# Tuning a helical minibinder against a DUF4404 protein

A glutamine sits in the middle of this target's largely helical binding site, offering hydrogen bonds among hydrophobic and charged neighbours. The target is a DUF4404 domain-containing protein from Chlorobiaceae.

Target sequence: MEKQRLRELLKQLHQELEQTNTVDESTGEVLADLKEDINRLVQEETTIEDEQEGLTERLNDAVGHFEEDHPKLSMVMQHVLDSLARMGF

Starting minibinder, 79 residues: SIVAELSSAFVSATEAIFQNGTPETYEQARRVRFQMERALRELEGQPESDETRRRIRFLEGWLDRAGRLEERERRNASQ

A model of the two together, with the target as the first chain:
Amino acid sequence: MEKQRLRELLKQLHQELEQTNTVDESTGEVLADLKEDINRLVQEETTIEDEQEGLTERLNDAVGHFEEDHPKLSMVMQHVLDSLARMGF
Amino acid sequence: SIVAELSSAFVSATEAIFQNGTPETYEQARRVRFQMERALRELEGQPESDETRRRIRFLEGWLDRAGRLEERERRNASQ
Repeated sequence: MEKQRLRELLKQLHQELEQTNTVDESTGEVLADLKEDINRLVQEETTIEDEQEGLTERLNDAVGHFEEDHPKLSMVMQHVLDSLARMGF
Repeated sequence: SIVAELSSAFVSATEAIFQNGTPETYEQARRVRFQMERALRELEGQPESDETRRRIRFLEGWLDRAGRLEERERRNASQ
């Protein structure tokens, strides 16, 4: 239930990240770091239990970078954060 | 937990704004912001622990988002 919802949200986030382009260097670096972290989780190369604290911190920072120019991406990020909070992270 | 409940309430409010940002949707987000501020103050009054620190940081993140959301509303309403 909660893990399945999080997995689906992470796949959606991965898709949105892959479709996102930016010319701003700072935002591009945040985007690249997130793509790598999310890809490892989607490919099951790591677990959410091992990565949740770092993922939470990174997503908290990233929402501000994307909320004006990429509102859909930011919204998906917020749903991931909510799912983590509901799982007790 | 109260953090999980407030997180879900805020995300629901921001989702509603994203789909159709009416004054009612922004008012709902402000109500949740008020609740998050009260919850943060209660957590700050508790003995420090790893869990309490994580919950405080999580709420602070949501409150930052709420502030930016309200600033955007003000910006959009100005001429």

All structures and outcomes here were computed from predicted interfaces, not measured.

That glutamine, Q78, was approached by two binder helices. Helix 1 ran along target R86, D82, H79, Q78, M75 and P71, while helix 3 set F58 and W62 against target L81 and reached E67 and E68 with arginines. Each step mutated the best design so far, called the parent.

## Step 1. T14V+F18Y+Q19N

It would seem that T14V+F18Y+Q19N left predicted affinity about where it was. On helix 1, V14 still touched target M75 but could not make threonine's hydrogen bond to Q78. Y18 kept target P71 and M75 while losing K72, and position 19 had no lasting contact either way. Binder F58 gained target F89, perhaps offsetting the losses. The starting design remained the parent.

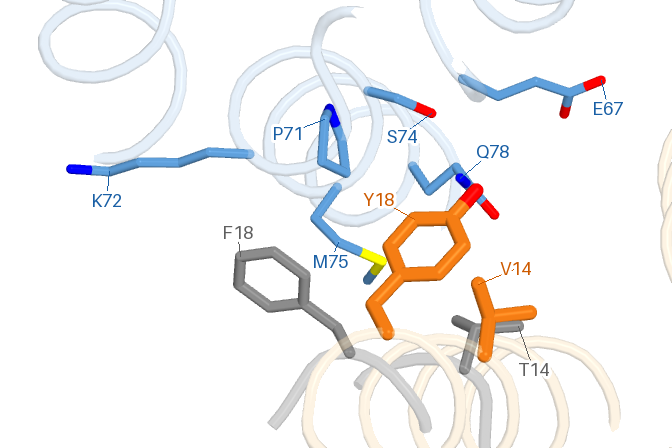
F18Y and T14V, with old side chains gray, new ones orange, and target residues including P71, M75 and Q78 blue. The close-ups each come from a single predicted structure, whose polar contacts are dashed; the discussion ignores those that don't recur across predictions.

## Step 2. S8M

Against the parent, the S8M variant lost on predicted affinity. The helix 1 serine had hydrogen-bonded to target D82 and R86. Methionine kept the backbone bond to D82 but merely leaned on R86, and binder V11 lost touch with D82. A small hydroxyl probably suited this charged patch better.

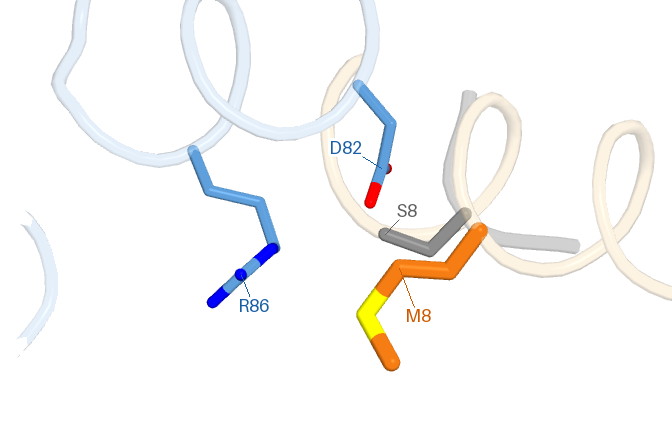
S8M beside target D82 and R86.

## Step 3. S8M+E15Q+W62L

Basically, S8M+E15Q+W62L pushed modelled binding sharply downward. In the parent, binder E15 had contacted target M75 and H79, and W62 had covered Q78 and L81. The variant could not be placed reliably, so its contacts were unknown. Shrinking the tryptophan may have compounded the cost of S8M.

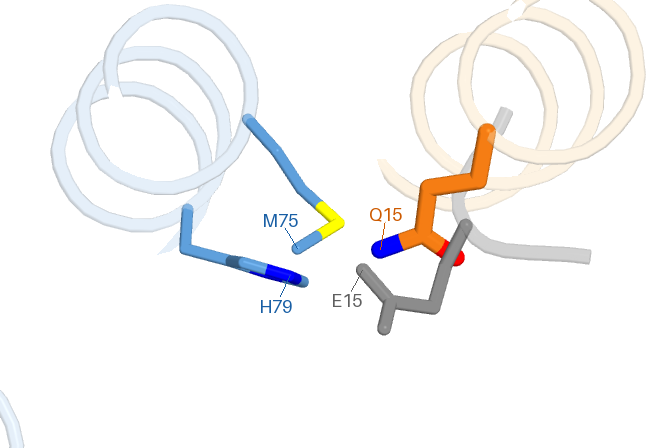
E15Q with target M75 and H79.

## Step 4. V11T

One would expect the V11T variant to bind more tightly than the parent. Threonine is about the size of valine, and it preserved this helix 1 position's packing against target Q78, H79 and D82 while adding a hydrogen bond to Q78.

Binder T14 also settled against Q78, and R65 exchanged its hydrogen bond to target N60 for one to S74 and a salt bridge with E67. A hydroxyl plausibly fitted these polar surroundings better than a methyl group. V11T was carried forward in the new parent.

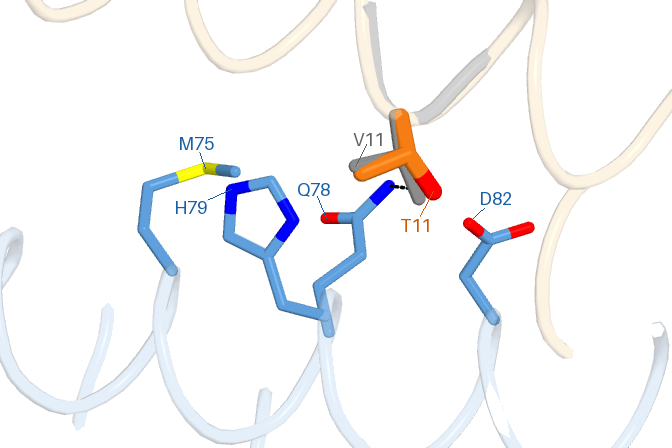
V11T among target M75, Q78, H79 and D82.

## Step 5. E15Q

E15Q appeared to leave computed affinity essentially unchanged. Like glutamate, glutamine lay against target M75 and hydrogen-bonded to H79, suggesting that reach and hydrogen bonding mattered more than charge at this helix 1 position. The mutation was not kept.

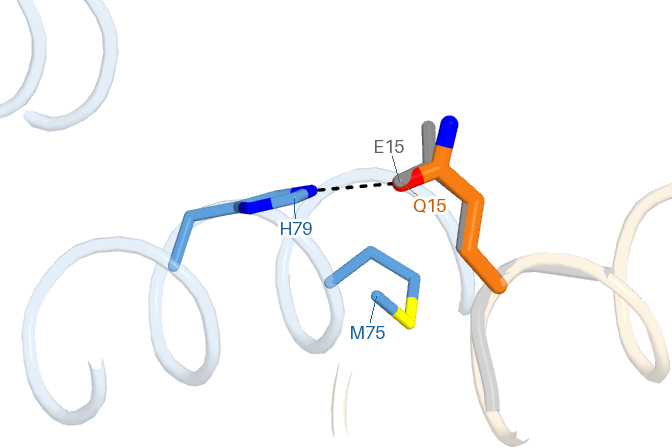
E15Q next to target M75 and H79.

## Step 6. F10R+T11L+R65N

Set against the parent, F10R+T11L+R65N lost heavily on predicted affinity. No trustworthy binding arrangement emerged. Binder F10 had only grazed target Q78, but T11 had hydrogen-bonded to it, and R65 had linked helix 3 to V63, E67, S74 and Q78. Disrupting that polar network was a plausible cause, though no mutation could be singled out.

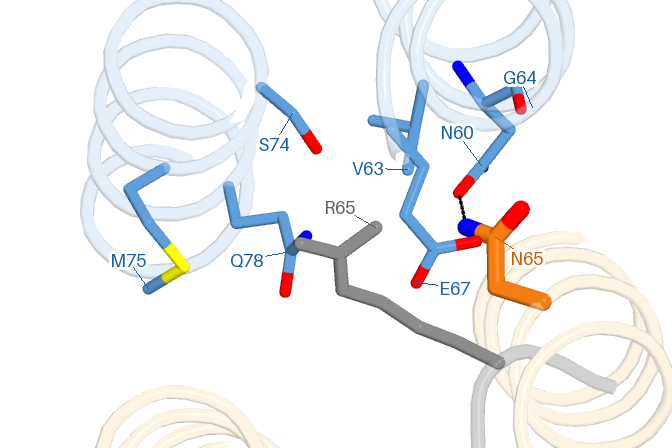
R65N amid target residues including V63, E67, S74 and Q78.

## Step 7. S8M

In short, S8M, now on the parent carrying T11, drove predicted binding far down. M8 rested on target R86 with none of serine's hydrogen bonds, even the backbone one. Binder T11 gained a bond to D82, but T11 and T14 stopped packing against Q78, and R65 lost its E67 salt bridge. The longer side chain seemed to disturb the interface well beyond its own site.

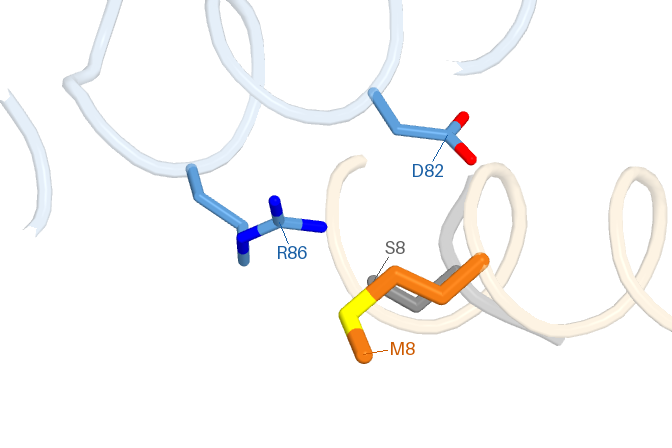
S8M facing target D82 and R86.

## Step 8. A4D+W62M+R65N

The A4D+W62M+R65N variant would be expected to bind more weakly than the parent. Position 4, early in helix 1, shifted from target R86 to A85. M62 gave up tryptophan's packing on Q78 and L81 and only brushed N60. N65 reached target V63 and the N60 backbone, but both its position and binder R68 lost their salt bridges to E67. Lost packing and lost charge pairing could each have contributed.

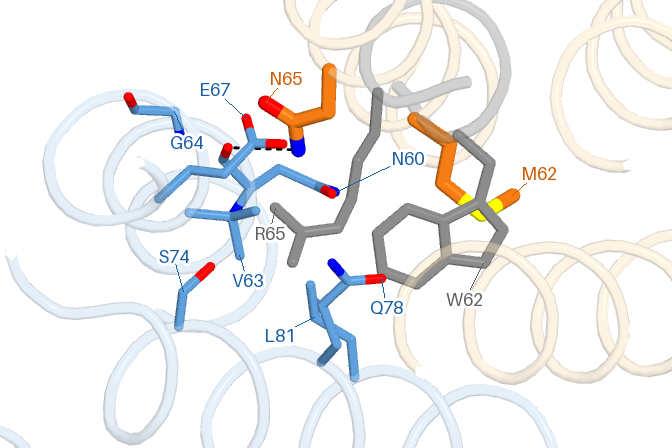
R65N and W62M with target residues including N60, E67, Q78 and L81.

## Step 9. S8M+E15L+W62I

It would seem that S8M+E15L+W62I left predicted affinity much lower. The complex was too uncertain for its contacts to be read. Chemically, leucine could not reproduce E15's hydrogen bond to target H79, and isoleucine offered L81 less surface than tryptophan, but S8M alone had already been very costly.

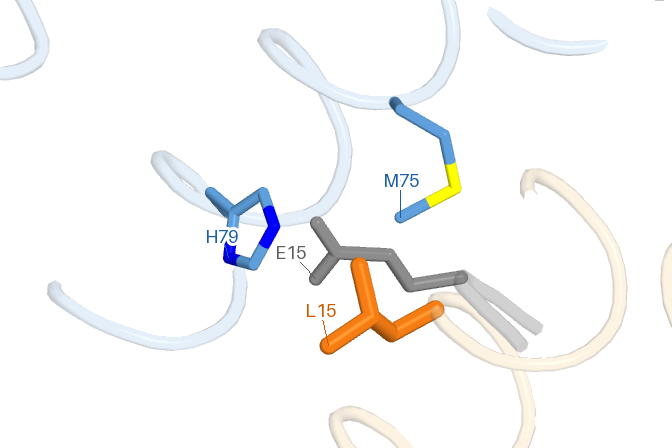
E15L near target M75 and H79, with the variant laid onto the parent's pose.

## Step 10. A4E+F10L+R75A

Against the parent, A4E+F10L+R75A fell far behind on computed affinity. E4 still touched target R86 but formed no salt bridge, while L10 and A75 gave up only glancing contacts with Q78 and E68. The damage may have been indirect: binder T11 lost packing on Q78 and D82, and E15 lost its hydrogen bond to H79.

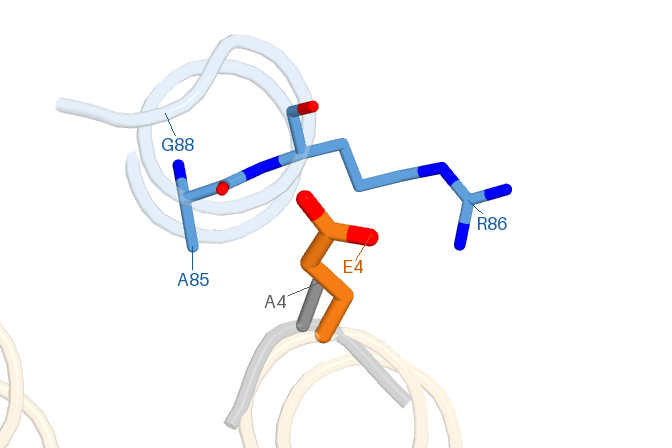
A4E beside target A85, R86 and G88.

## Step 11. S8M+E15Q+Y26F

Put simply, S8M+E15Q+Y26F sent modelled binding steeply downward. The variant had no dependable placement on the target. Binder Y26, on helix 2, had made no stable contact, and E15Q alone had been neutral, so S8M was the likeliest cause, although Y26F was never tested separately.

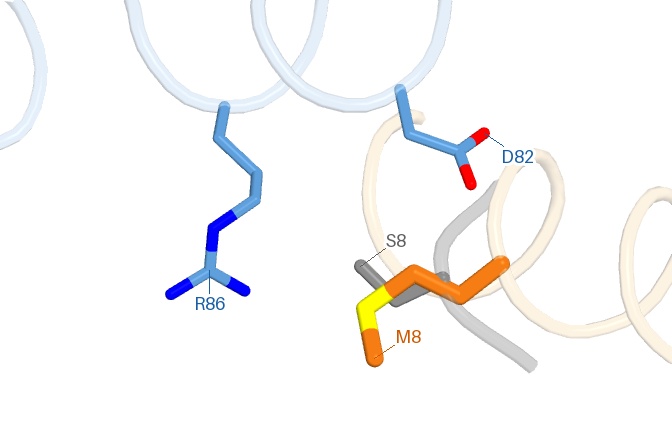
S8M with target D82 and R86.

## Step 12. F58W

One would expect the F58W variant to bind about as tightly as the parent. On helix 3, the larger ring kept target L81 and A85 and added T56, L84 and F89. However, binder W62 moved from Q78 and L81 to A85, and R65 stopped packing against Q78. The gains and losses may have cancelled, and the parent stayed unchanged.

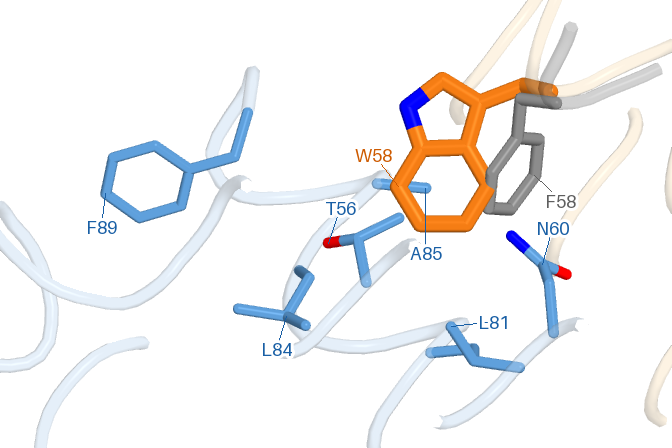
F58W among target T56, N60, L81, L84, A85 and F89.

## Step 13. A4Y

A4Y appeared to leave predicted affinity far lower. Alanine had sat against target R86, and with tyrosine no reliable complex was obtained. The ring may have been too bulky for this end of helix 1, but there were no contacts to confirm that.

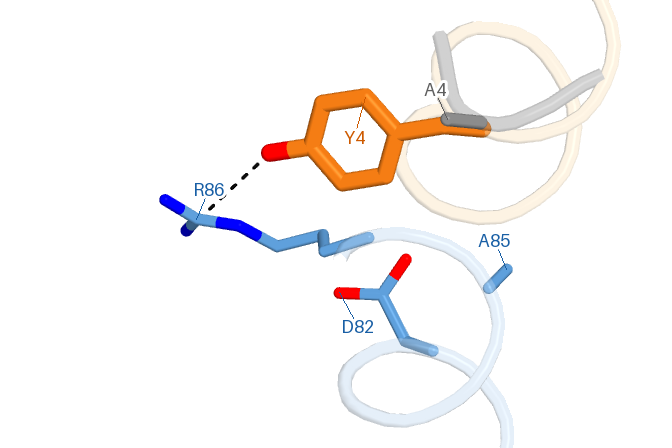
A4Y near target D82, A85 and R86.

## Step 14. F10Y

Compared with the parent, F10Y lost by a wide margin on modelled affinity. Either ring only skimmed target Q78, so the direct contacts did not explain the drop. Elsewhere, binder T14 and R65 lost packing on Q78, and R65 lost its bond to S74, hinting that the added hydroxyl unsettled its neighbours.

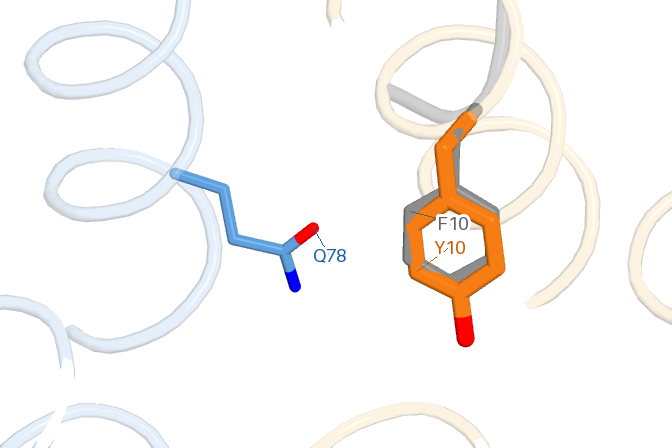
F10Y alongside target Q78.

## Step 15. R65V

Basically, R65V pushed predicted binding a long way down. Valine retained target V63 but had neither the length nor the polar groups to engage E67, S74 and Q78. Binder R68 also lost its salt bridge to E67. Binder R72 formed one instead, apparently without making up for the missing arginine.

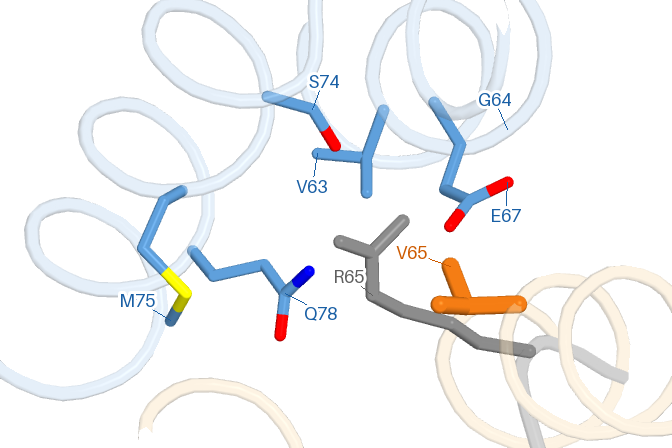
R65V with target residues including V63, E67, S74 and Q78.

## Step 16. A4T+T11S+R65L

One would expect A4T+T11S+R65L to bind far more weakly than the parent. Its position on the target was left unresolved. Leucine, like valine, could not supply R65's salt bridge or hydrogen bonds, which might have been enough. Added bulk at position 4 and the missing methyl at position 11 could also have mattered.

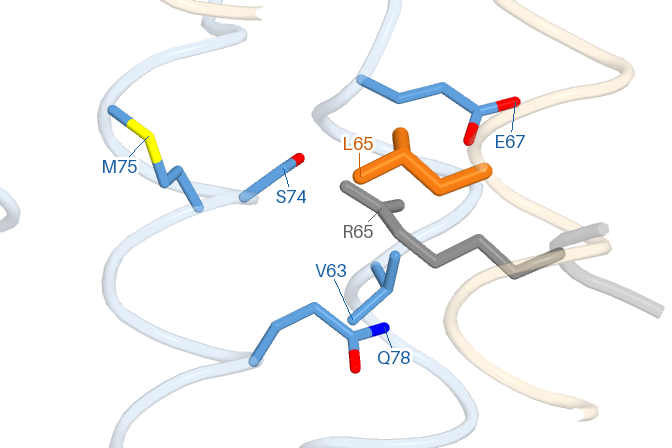
R65L near target V63, E67, S74, M75 and Q78.

## Step 17. S8K+F10S+T11L

It would seem that S8K+F10S+T11L left computed affinity greatly reduced. K8 kept only the backbone bond to target D82 and put a positive charge near R86, while S10 made no lasting contact. L11 packed against M75, Q78, H79 and D82 but could not hydrogen-bond to Q78. Binder T14 also lost Q78, and W62 lost L81. Broader packing at position 11 apparently did not cover these losses.

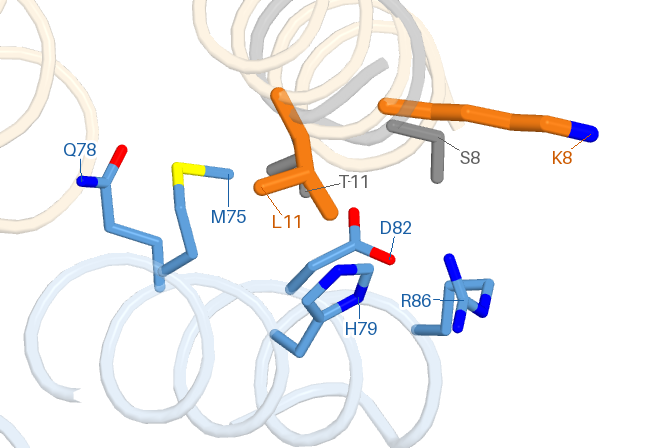
T11L and S8K along target M75, Q78, H79, D82 and R86.

## Step 18. F18Y+F58W+G61L

Against the parent, F18Y+F58W+G61L won on predicted affinity. Y18 kept target P71 and M75 and added a hydrogen bond to E67. W58 spread across T56, L81, L84 and A85, and L61 reached N60 where glycine had made no stable contact. Binder R54 and R57 also engaged target G88 and the F89 backbone, although T11 lost packing on Q78 and R65 lost its bonds to S74 and Q78.

Leucine favors helices more than glycine does and may have steadied helix 3. Still, G61L was never tried alone, so the gain belonged to the combination, which was kept whole.

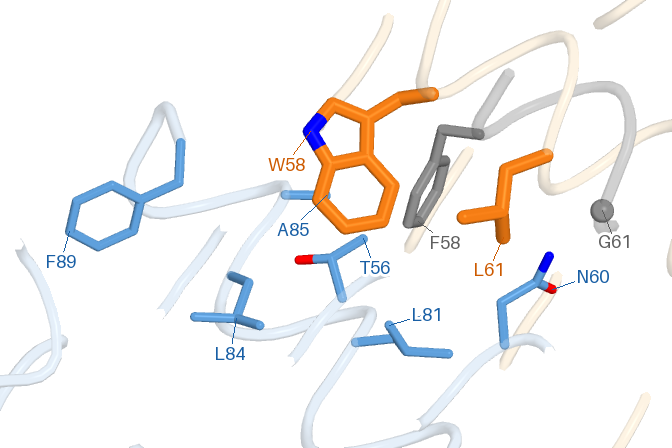
F58W and G61L with target T56, N60, L81, L84, A85 and F89.

## The resulting design

The best design overall carried V11T+F18Y+F58W+G61L and was predicted to bind far better than the start.

Final sequence: SIVAELSSAFTSATEAIYQNGTPETYEQARRVRFQMERALRELEGQPESDETRRRIRWLELWLDRAGRLEERERRNASQ

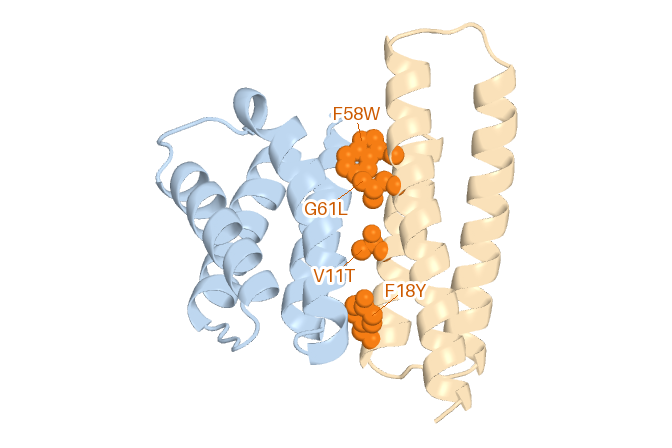
The whole final complex, with the target pale blue, the binder pale orange, and side chains that differ from the start as orange spheres.

## What this target wants from a binder

Along helix 1, the predictions favored small hydroxyl-bearing residues opposite target Q78, D82 and R86: serine at binder position 8 and threonine at 11. Their side-chain hydrogen bonds were not evident in the final complex, so the preference was better supported than any particular bond. Position 15 accepted glutamate or glutamine against target H79, and an aromatic ring at 18 covered P71 and M75.

Along helix 3, they favored arginine at 65, long enough to lie on target V63 and pair with E67, and large aromatics at 58 and 62 over the hydrophobic patch around L81. Tryptophan at 58 was neutral alone and part of an improvement alongside Y18 and L61. Every variant replacing W62 fared worse, though each carried other mutations.

The predictions disfavored methionine at 8, valine at 65, and tyrosine at 4 or 10, each tested alone. Other replacements at those positions appeared only in losing combinations, so the safest reading was to keep binder A4, S8, F10 and R65, even though F10 hardly met the target.